A nanobody against a wound-induced proteinase inhibitor

The target was a wound-induced proteinase inhibitor 1-like protein from Actinidia, possibly a single domain of it: MEAVKNFGCLPCDCSGNSCGKDPSFQGIKLEWPELVGAKQSYATAVIEKENPLVTVIPLPEGAVGLTDLCCNRVYLFVTKLGGVVIQVPRVG

The starting binder was a nanobody of 112 residues: EVQLVESGGGLVQAGGSLRLSCVASGINIGNDAMAWYRQPPGNERDWVATIVKAFTVYADSVKGRFTVSRDNAKNTLYLQMNSLEPEDTATYYCWDDDSEIWGQGTLVTVSS

Co-folded model of the target and the binder:
């Protein structure tokens, strides 16, 4: 099934560590508080390595992500594209 | 040599549509994080939209009117602009985040 390019979002009803009670997220890293202040490229690499199921989407300061929740998405808010991380990255 | 070349800009009346192209050479844009920016006359570059794989996110000012897509066979990123307003007048740039390069820009002028 080649669904990835046609769907984007895999909906879920939790984000970050709020998913810790759900058995389907056992052992899966869902947020990265240690990455605040890291260079965007480094943070992207760490996130993709530690949770290979997600797509990291860098957004500049002031941008607003979509209001849905996606289990295969991490918004990475940065000072500017190519800059440094300004918020804790979270699955959602 | 890595290059991004934007095209498709021009003069259009308010309410009209344009499709911009950003053709990449020297790299495969594949699933790269890419973005469109625009620079209105006398102002700084403003973020317009980001695409990563199948995910797209838009600035509030263009949401619902602009659509980003990419054609990997043509190594090209597109920006479809509908319902254009005079405030959309700007030079539009594409950005490839993975290679950290800008295109040279294409001018869009929306007249009332």
């Amino acid at each position: 099934m080649e669904a990835v390019k046609n769907f984007g979002c895999l909906p879920c009803d939790c984000s970050g560590n709020s998913c810790g009670k759900d058995p389907s997220f056992q052992g899966i890293k869902l947020e990265w508080p240690e990455l605040v202040g890291a260079k965007q490229s480094y943070a992207t690499a760490v996130i993709e390595k530690e949770n290979p199921l997600v797509t990291v989407i860098p957004l500049p300061e002031g941008a607003v992500g979509l209001t849905d929740l996606c289990c295969n998405r991490v918004y990475l808010f940065v000072t500017k594209l190519g800059g440094v991380v300004i918020q804790v990255p979270r699955v959602g | 040599e890595v290059q991004l070349v934007e095209s498709g800009g021009g003069l259009v009346q308010a309410g009209g549509s344009l499709r911009l192209s950003c053709v990449a050479s020297g790299i495969n844009i594949g699933n790269d994080a890419m973005a469109w920016y625009r620079q209105p006359p006398g102002n700084e570059r403003d973020w317009v939209a980001t695409i990563v794989k199948a995910f797209t996110v838009y600035a509030d000012s263009v949401k619902g009117r602009f659509t980003v897509s990419r054609d990997n066979a043509k190594n090209t990123l597109y920006l479809q602009m509908n319902s254009l307003e005079p405030e959309d007048t700007a030079t539009y740039y594409c950005w490839d985040d993975d290679s950290e390069i800008w295109g040279q820009g294409t001018l869009v002028t929306v007249s009332s």

The site centered on a target strand running from T55 to P60, with R73 and Y75 in strand nearby, loops carrying F7, G8, C9, L66 and C70, and a helix bearing Q40. The nanobody, numbered sequentially along its chain, covered the central strand with A33 from CDR1, framework W47, and the CDR2 residues V52, K53, F55 and V57. Its Y37 rested on target L81, and D97 in CDR3 hydrogen-bonded to target Q40.

All structures here were generated by computer, and all effects on binding were predicted from them rather than measured. Each candidate carried mutations to the template, meaning the best design so far, and was compared with it.

The first candidate combined V57H and D97Q, and predicted binding stayed about level. Binder V57 had touched target L59, while histidine also reached I57 and L66 and hydrogen-bonded to Y75. Glutamine at 97 kept the bond to target Q40. The added contacts brought no net gain, so the starting design remained the template.

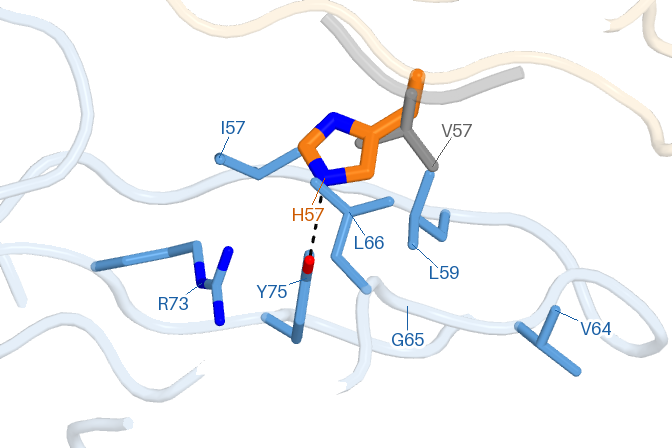
V57H near target I57, L59, L66 and Y75, with the old side chain gray, the new one orange and target residues blue. The close-ups each come from a single predicted structure, whose polar contacts are dashed; only those that persist from model to model count as bonds in the text.

Next came T50D, which was predicted to diminish binding sharply. The CDR2 threonine had only grazed target I57, P58, L59 and L81, yet with aspartate no reliable pose emerged. Those neighbors are all nonpolar, so the likely cost was stripping water from a charge that had no partner.

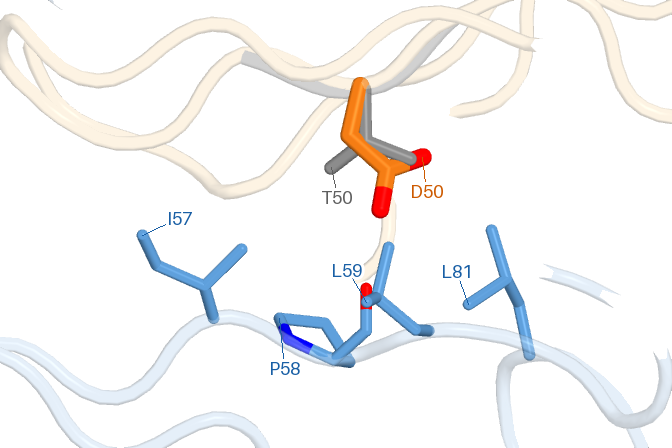
T50D beside target I57, P58, L59 and L81.

With F55Q, T56Y and D97N together, the modelled interaction got far weaker. Binder F55 had nestled among target G8, C9, T55, I57, N72 and R73, whereas T56 merely brushed L66. Losing the ring was a plausible cause, but the candidate could not be placed confidently, and the other two mutations might have contributed.

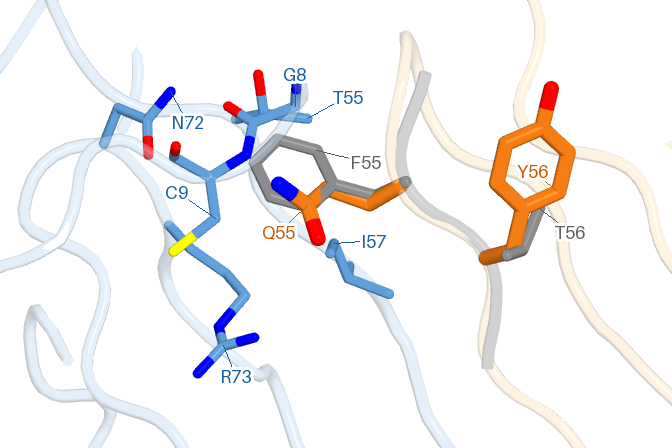
F55Q and T56Y, laid onto the template's pose, with target G8, C9, T55, I57, N72 and R73.

F55S on its own badly underperformed in silico and gave no dependable complex. Serine is too small and polar to cover the surface that phenylalanine had occupied between the target's loops and strands, which suggested that the interface relied on bulk here.

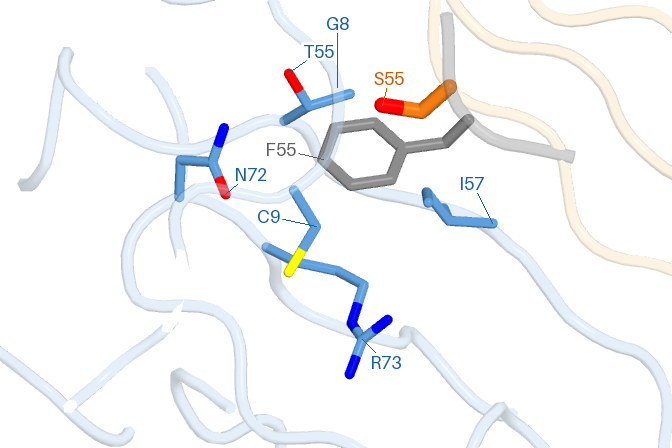
F55S among target G8, C9, T55, I57, N72 and R73.

The candidate carrying A35G, K53N and F55Y was expected to be a much weaker binder. In the template, A35 had lightly touched target L81 and K53 had leaned on target T55. Tyrosine preserved a ring at 55 but added a hydroxyl, asparagine shortened the reach of 53, and glycine may have loosened the fold. Without a convincing pose, these effects could not be separated.

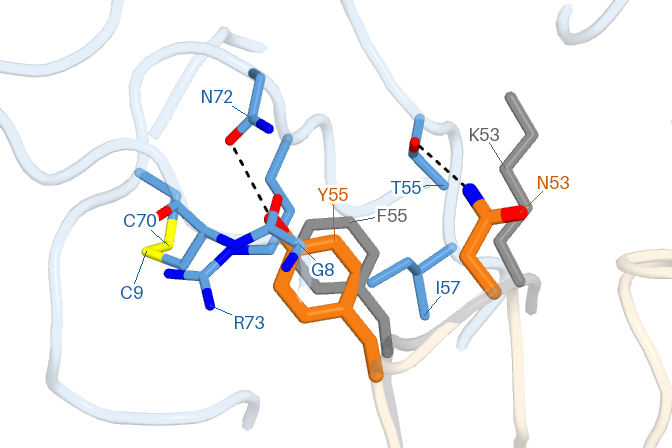
F55Y and K53N near target G8, C9, T55, I57 and R73.

A54E made little difference to predicted binding. The CDR2 alanine had skimmed target G8, and glutamate lay against F7 instead. This position seemed able to accommodate a charge, but the mutation was not kept.

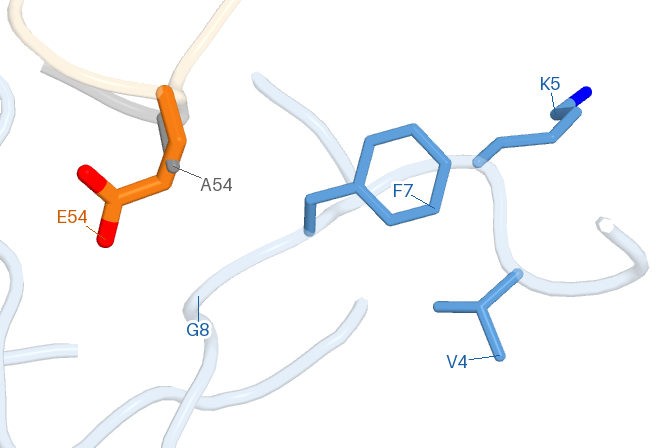
A54E beside target K5, F7 and G8.

F55W was predicted to boost binding, and it entered the template. Tryptophan retained the contacts with target T55, I57 and R73 and reached C70, while those with G8, C9 and N72 dropped away in this model. Its broader ring probably covered the patch more effectively, since a flat aromatic face suits both isoleucine and the long side chain of arginine.

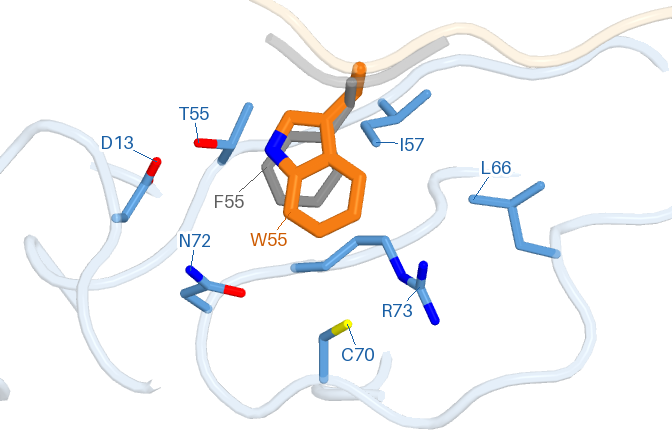
F55W against target T55, I57, C70 and R73.

Combining T50Y, K53T and W55M made the modelled interaction much weaker, with no trustworthy pose. Tyrosine may have crowded the space over target P58, threonine replaced a lysine that now hydrogen-bonded to target T55, and methionine lacked the flat face of tryptophan. Any of them could have been responsible.

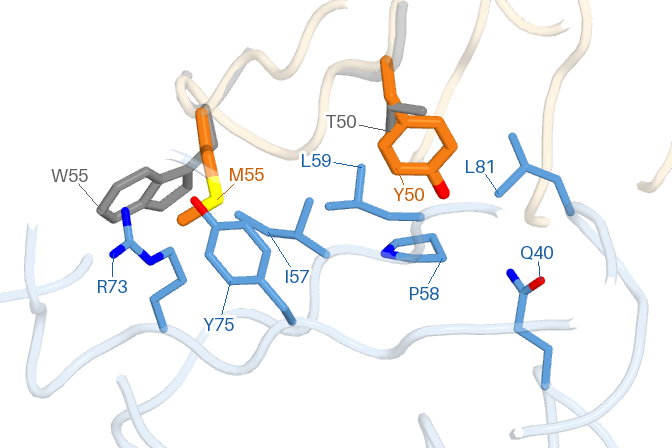
W55M and T50Y, laid onto the template's pose, near target I57, P58, L59 and R73.

A35D, K53N and W55Y together also fell far short in silico and yielded no settled complex. The mutations put a charge near nonpolar target L81, shortened the residue bonded to target T55, and shrank the ring on target I57. Both candidates with tyrosine at 55 had also carried K53N, so tyrosine could not be judged alone.

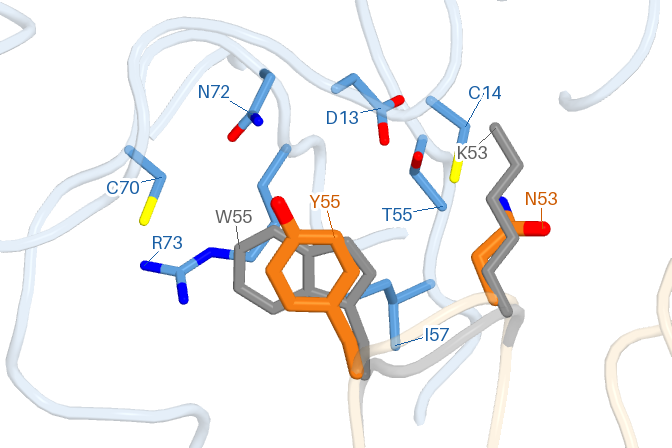
W55Y and K53N, laid onto the template's pose, near target T55, I57, C70 and R73.

A33L left the modelled interaction essentially unchanged. Leucine sat on target P58 just as alanine had. Elsewhere, binder V57 gained contact with target I57, while K53 lost its hydrogen bond to target T55. There appeared to be room for the larger residue but no reward, and alanine stayed.

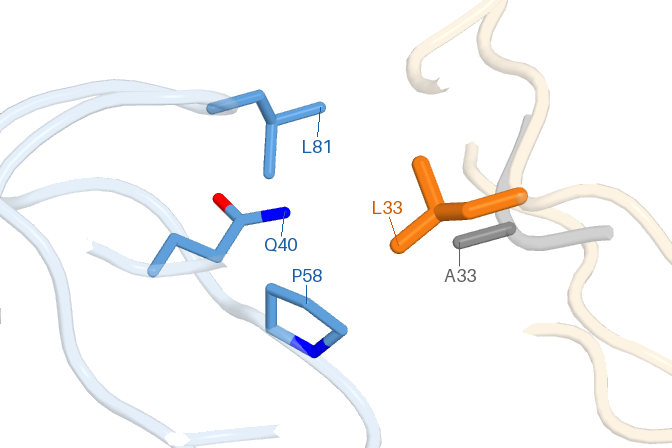
A33L beside target Q40, P58 and L81.

The pair V52L and K53L was predicted to diminish binding greatly. Binder V52 had fitted against target T55 and I57, with K53 also on T55, and the double leucine candidate found no reliable placement. Extra bulk at 52 may have held the loop off the strand, although losing the lysine could also explain the result.

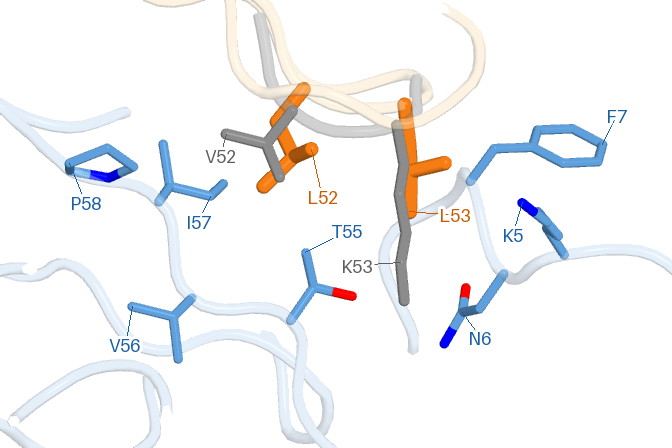
V52L and K53L along target T55, V56, I57 and P58.

N31D with V52A outperformed the template in silico, and both mutations were carried forward. Position 31, in CDR1, made no lasting contact with the target before or after. Alanine at 52 kept target I57 but gave up T55, and the K53 hydrogen bond disappeared too. The contacts did not explain the gain. A smaller residue may have let CDR2 settle better, but neither mutation was tested alone.

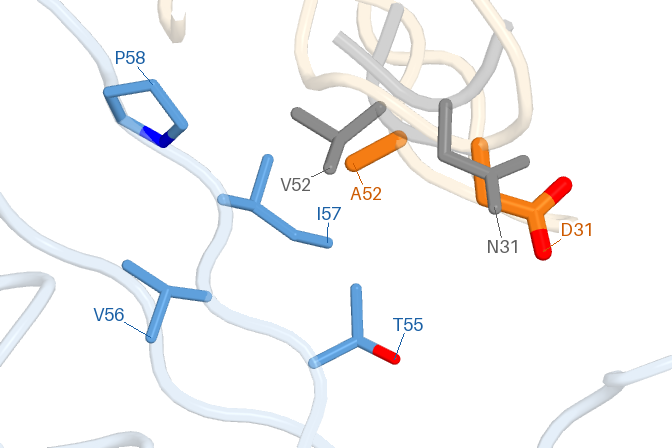
V52A and N31D, with target T55, V56, I57 and P58.

A33D with A54P was expected to give a far weaker binder, and no credible pose was found. The two alanines had rested on target P58 and F7, respectively. Since leucine had been tolerated at 33, charge seemed a likelier problem there than size, though proline might also have distorted CDR2.

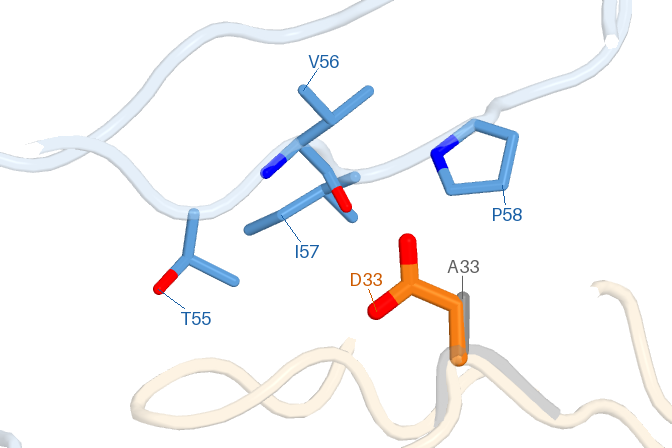
A33D, laid onto the template's pose, beside target T55, I57 and P58.

For T50S, K53R and D97E, predicted binding dropped steeply. Serine only brushed target P58, losing threonine's light touch on I57 and L59. Yet arginine hydrogen-bonded to target T55, and glutamate bonded to T44 as well as Q40. The contacts offered no clear reason for so large a loss, and showed that extra hydrogen bonds need not mean a better design.

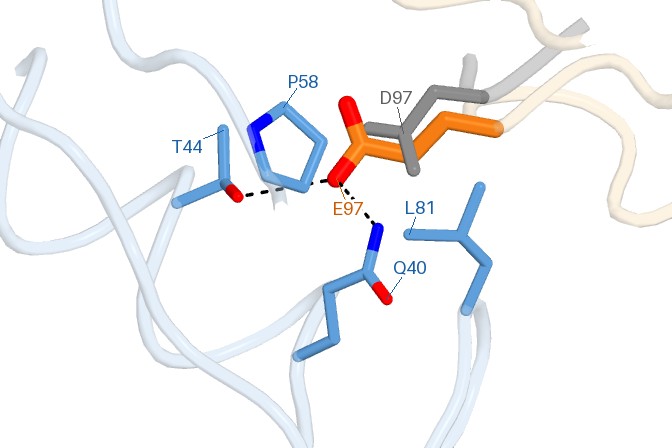
D97E near target Q40, T44, P58 and L81.

T50N with D97G heavily underperformed in silico, leaving the pose uncertain. Asparagine brought a polar amide to the nonpolar target stretch from I57 to L59, and glycine removed the side chain that had bonded to target Q40. Every replacement of T50 had now fared poorly, although only aspartate had been tried alone.

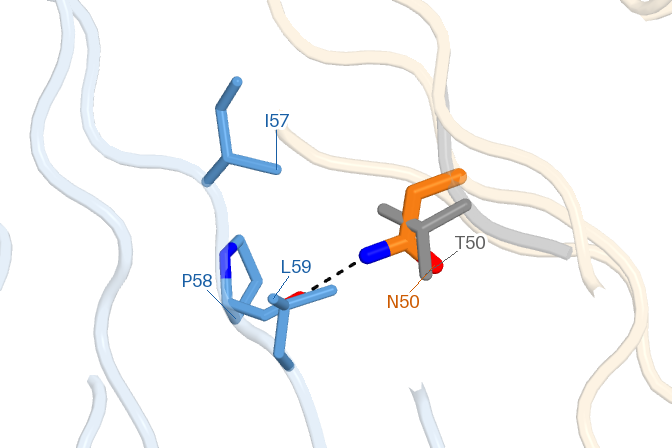
T50N over target I57, P58 and L59.

With T56A, D97W and D98Q, the modelled interaction got stronger, and this candidate became the template. Where D97 had offered a hydrogen bond to target Q40, tryptophan made one involving the backbone and also packed against Q40, P58 and V78. Alanine at 56 still just brushed target L66, and Q98 came lightly against S41. Binder T50 closed onto target P58 and E100 bonded to Q40, while Y37 and W95 lost contact with target L81. The new nonpolar packing made W97 the likeliest contributor, though it was never isolated.

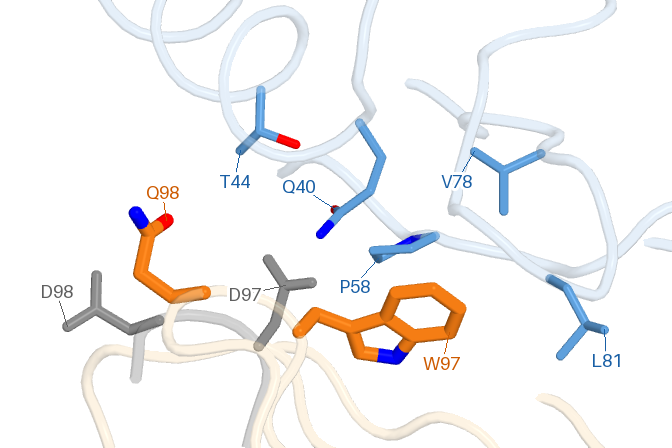
D97W and D98Q near target Q40, P58, V78 and L81.

V57F with E100N was predicted to diminish binding severely, and neither was adopted. Binder V57 had lain against target L59 and L66, while E100 in CDR3 formed a salt bridge with target K39 and a hydrogen bond with Q40. Asparagine could not preserve that charge pairing. Phenylalanine might have fitted poorly, although histidine had been accommodated earlier, and with no firm pose the cause stayed open.

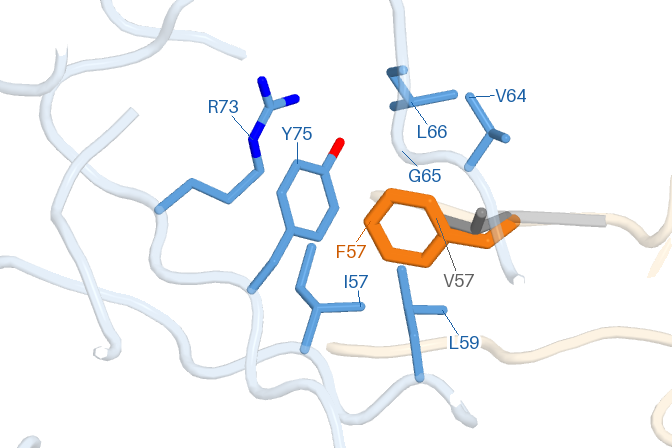
V57F, laid onto the template's pose, near target I57, L59, L66 and Y75.

The best design overall therefore carried N31D, V52A, F55W, T56A, D97W and D98Q. It was expected to be a far stronger binder than the start, with moderate confidence in its modelled interface.

Its sequence was: EVQLVESGGGLVQAGGSLRLSCVASGINIGDDAMAWYRQPPGNERDWVATIAKAWAVYADSVKGRFTVSRDNAKNTLYLQMNSLEPEDTATYYCWDWQSEIWGQGTLVTVSS

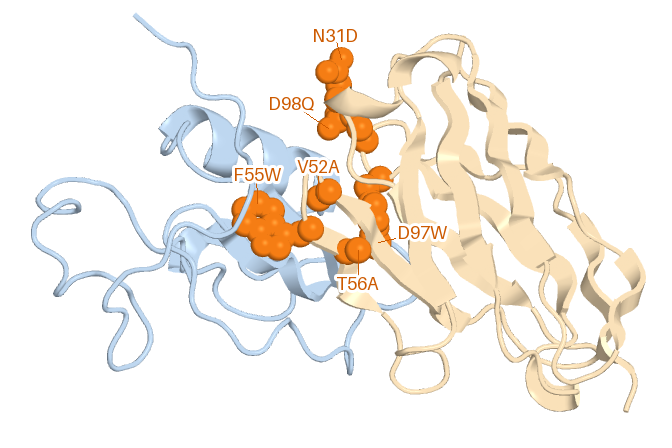
The whole final complex, with the target pale blue, the binder pale orange and the side chains that differ from the start as orange spheres.

Taken together, the predictions favored a binder that covered the target's central strand with large aromatic residues on either side. The clearest preference was for tryptophan at binder 55, against target T55, I57, C70 and R73. Tryptophan at 97, over target Q40, P58 and V78, was supported only in combination. Between them, the favored design kept compact, uncharged residues: A33 on target P58, A52 on I57, and T50 both packing on P58 and bonding to its backbone. Binder W47 and V57 covered target L59, K53 lay on target T55, and acidic E100 paired with target K39.

The predictions argued most directly against a small polar residue at binder 55 and a negative charge at 50. Less certainly, because the mutations came in groups, they discouraged acids at 33 and 35, extra bulk at 52, proline at 54, and replacing K53 or E100. They favored close nonpolar fit over simply adding hydrogen bonds.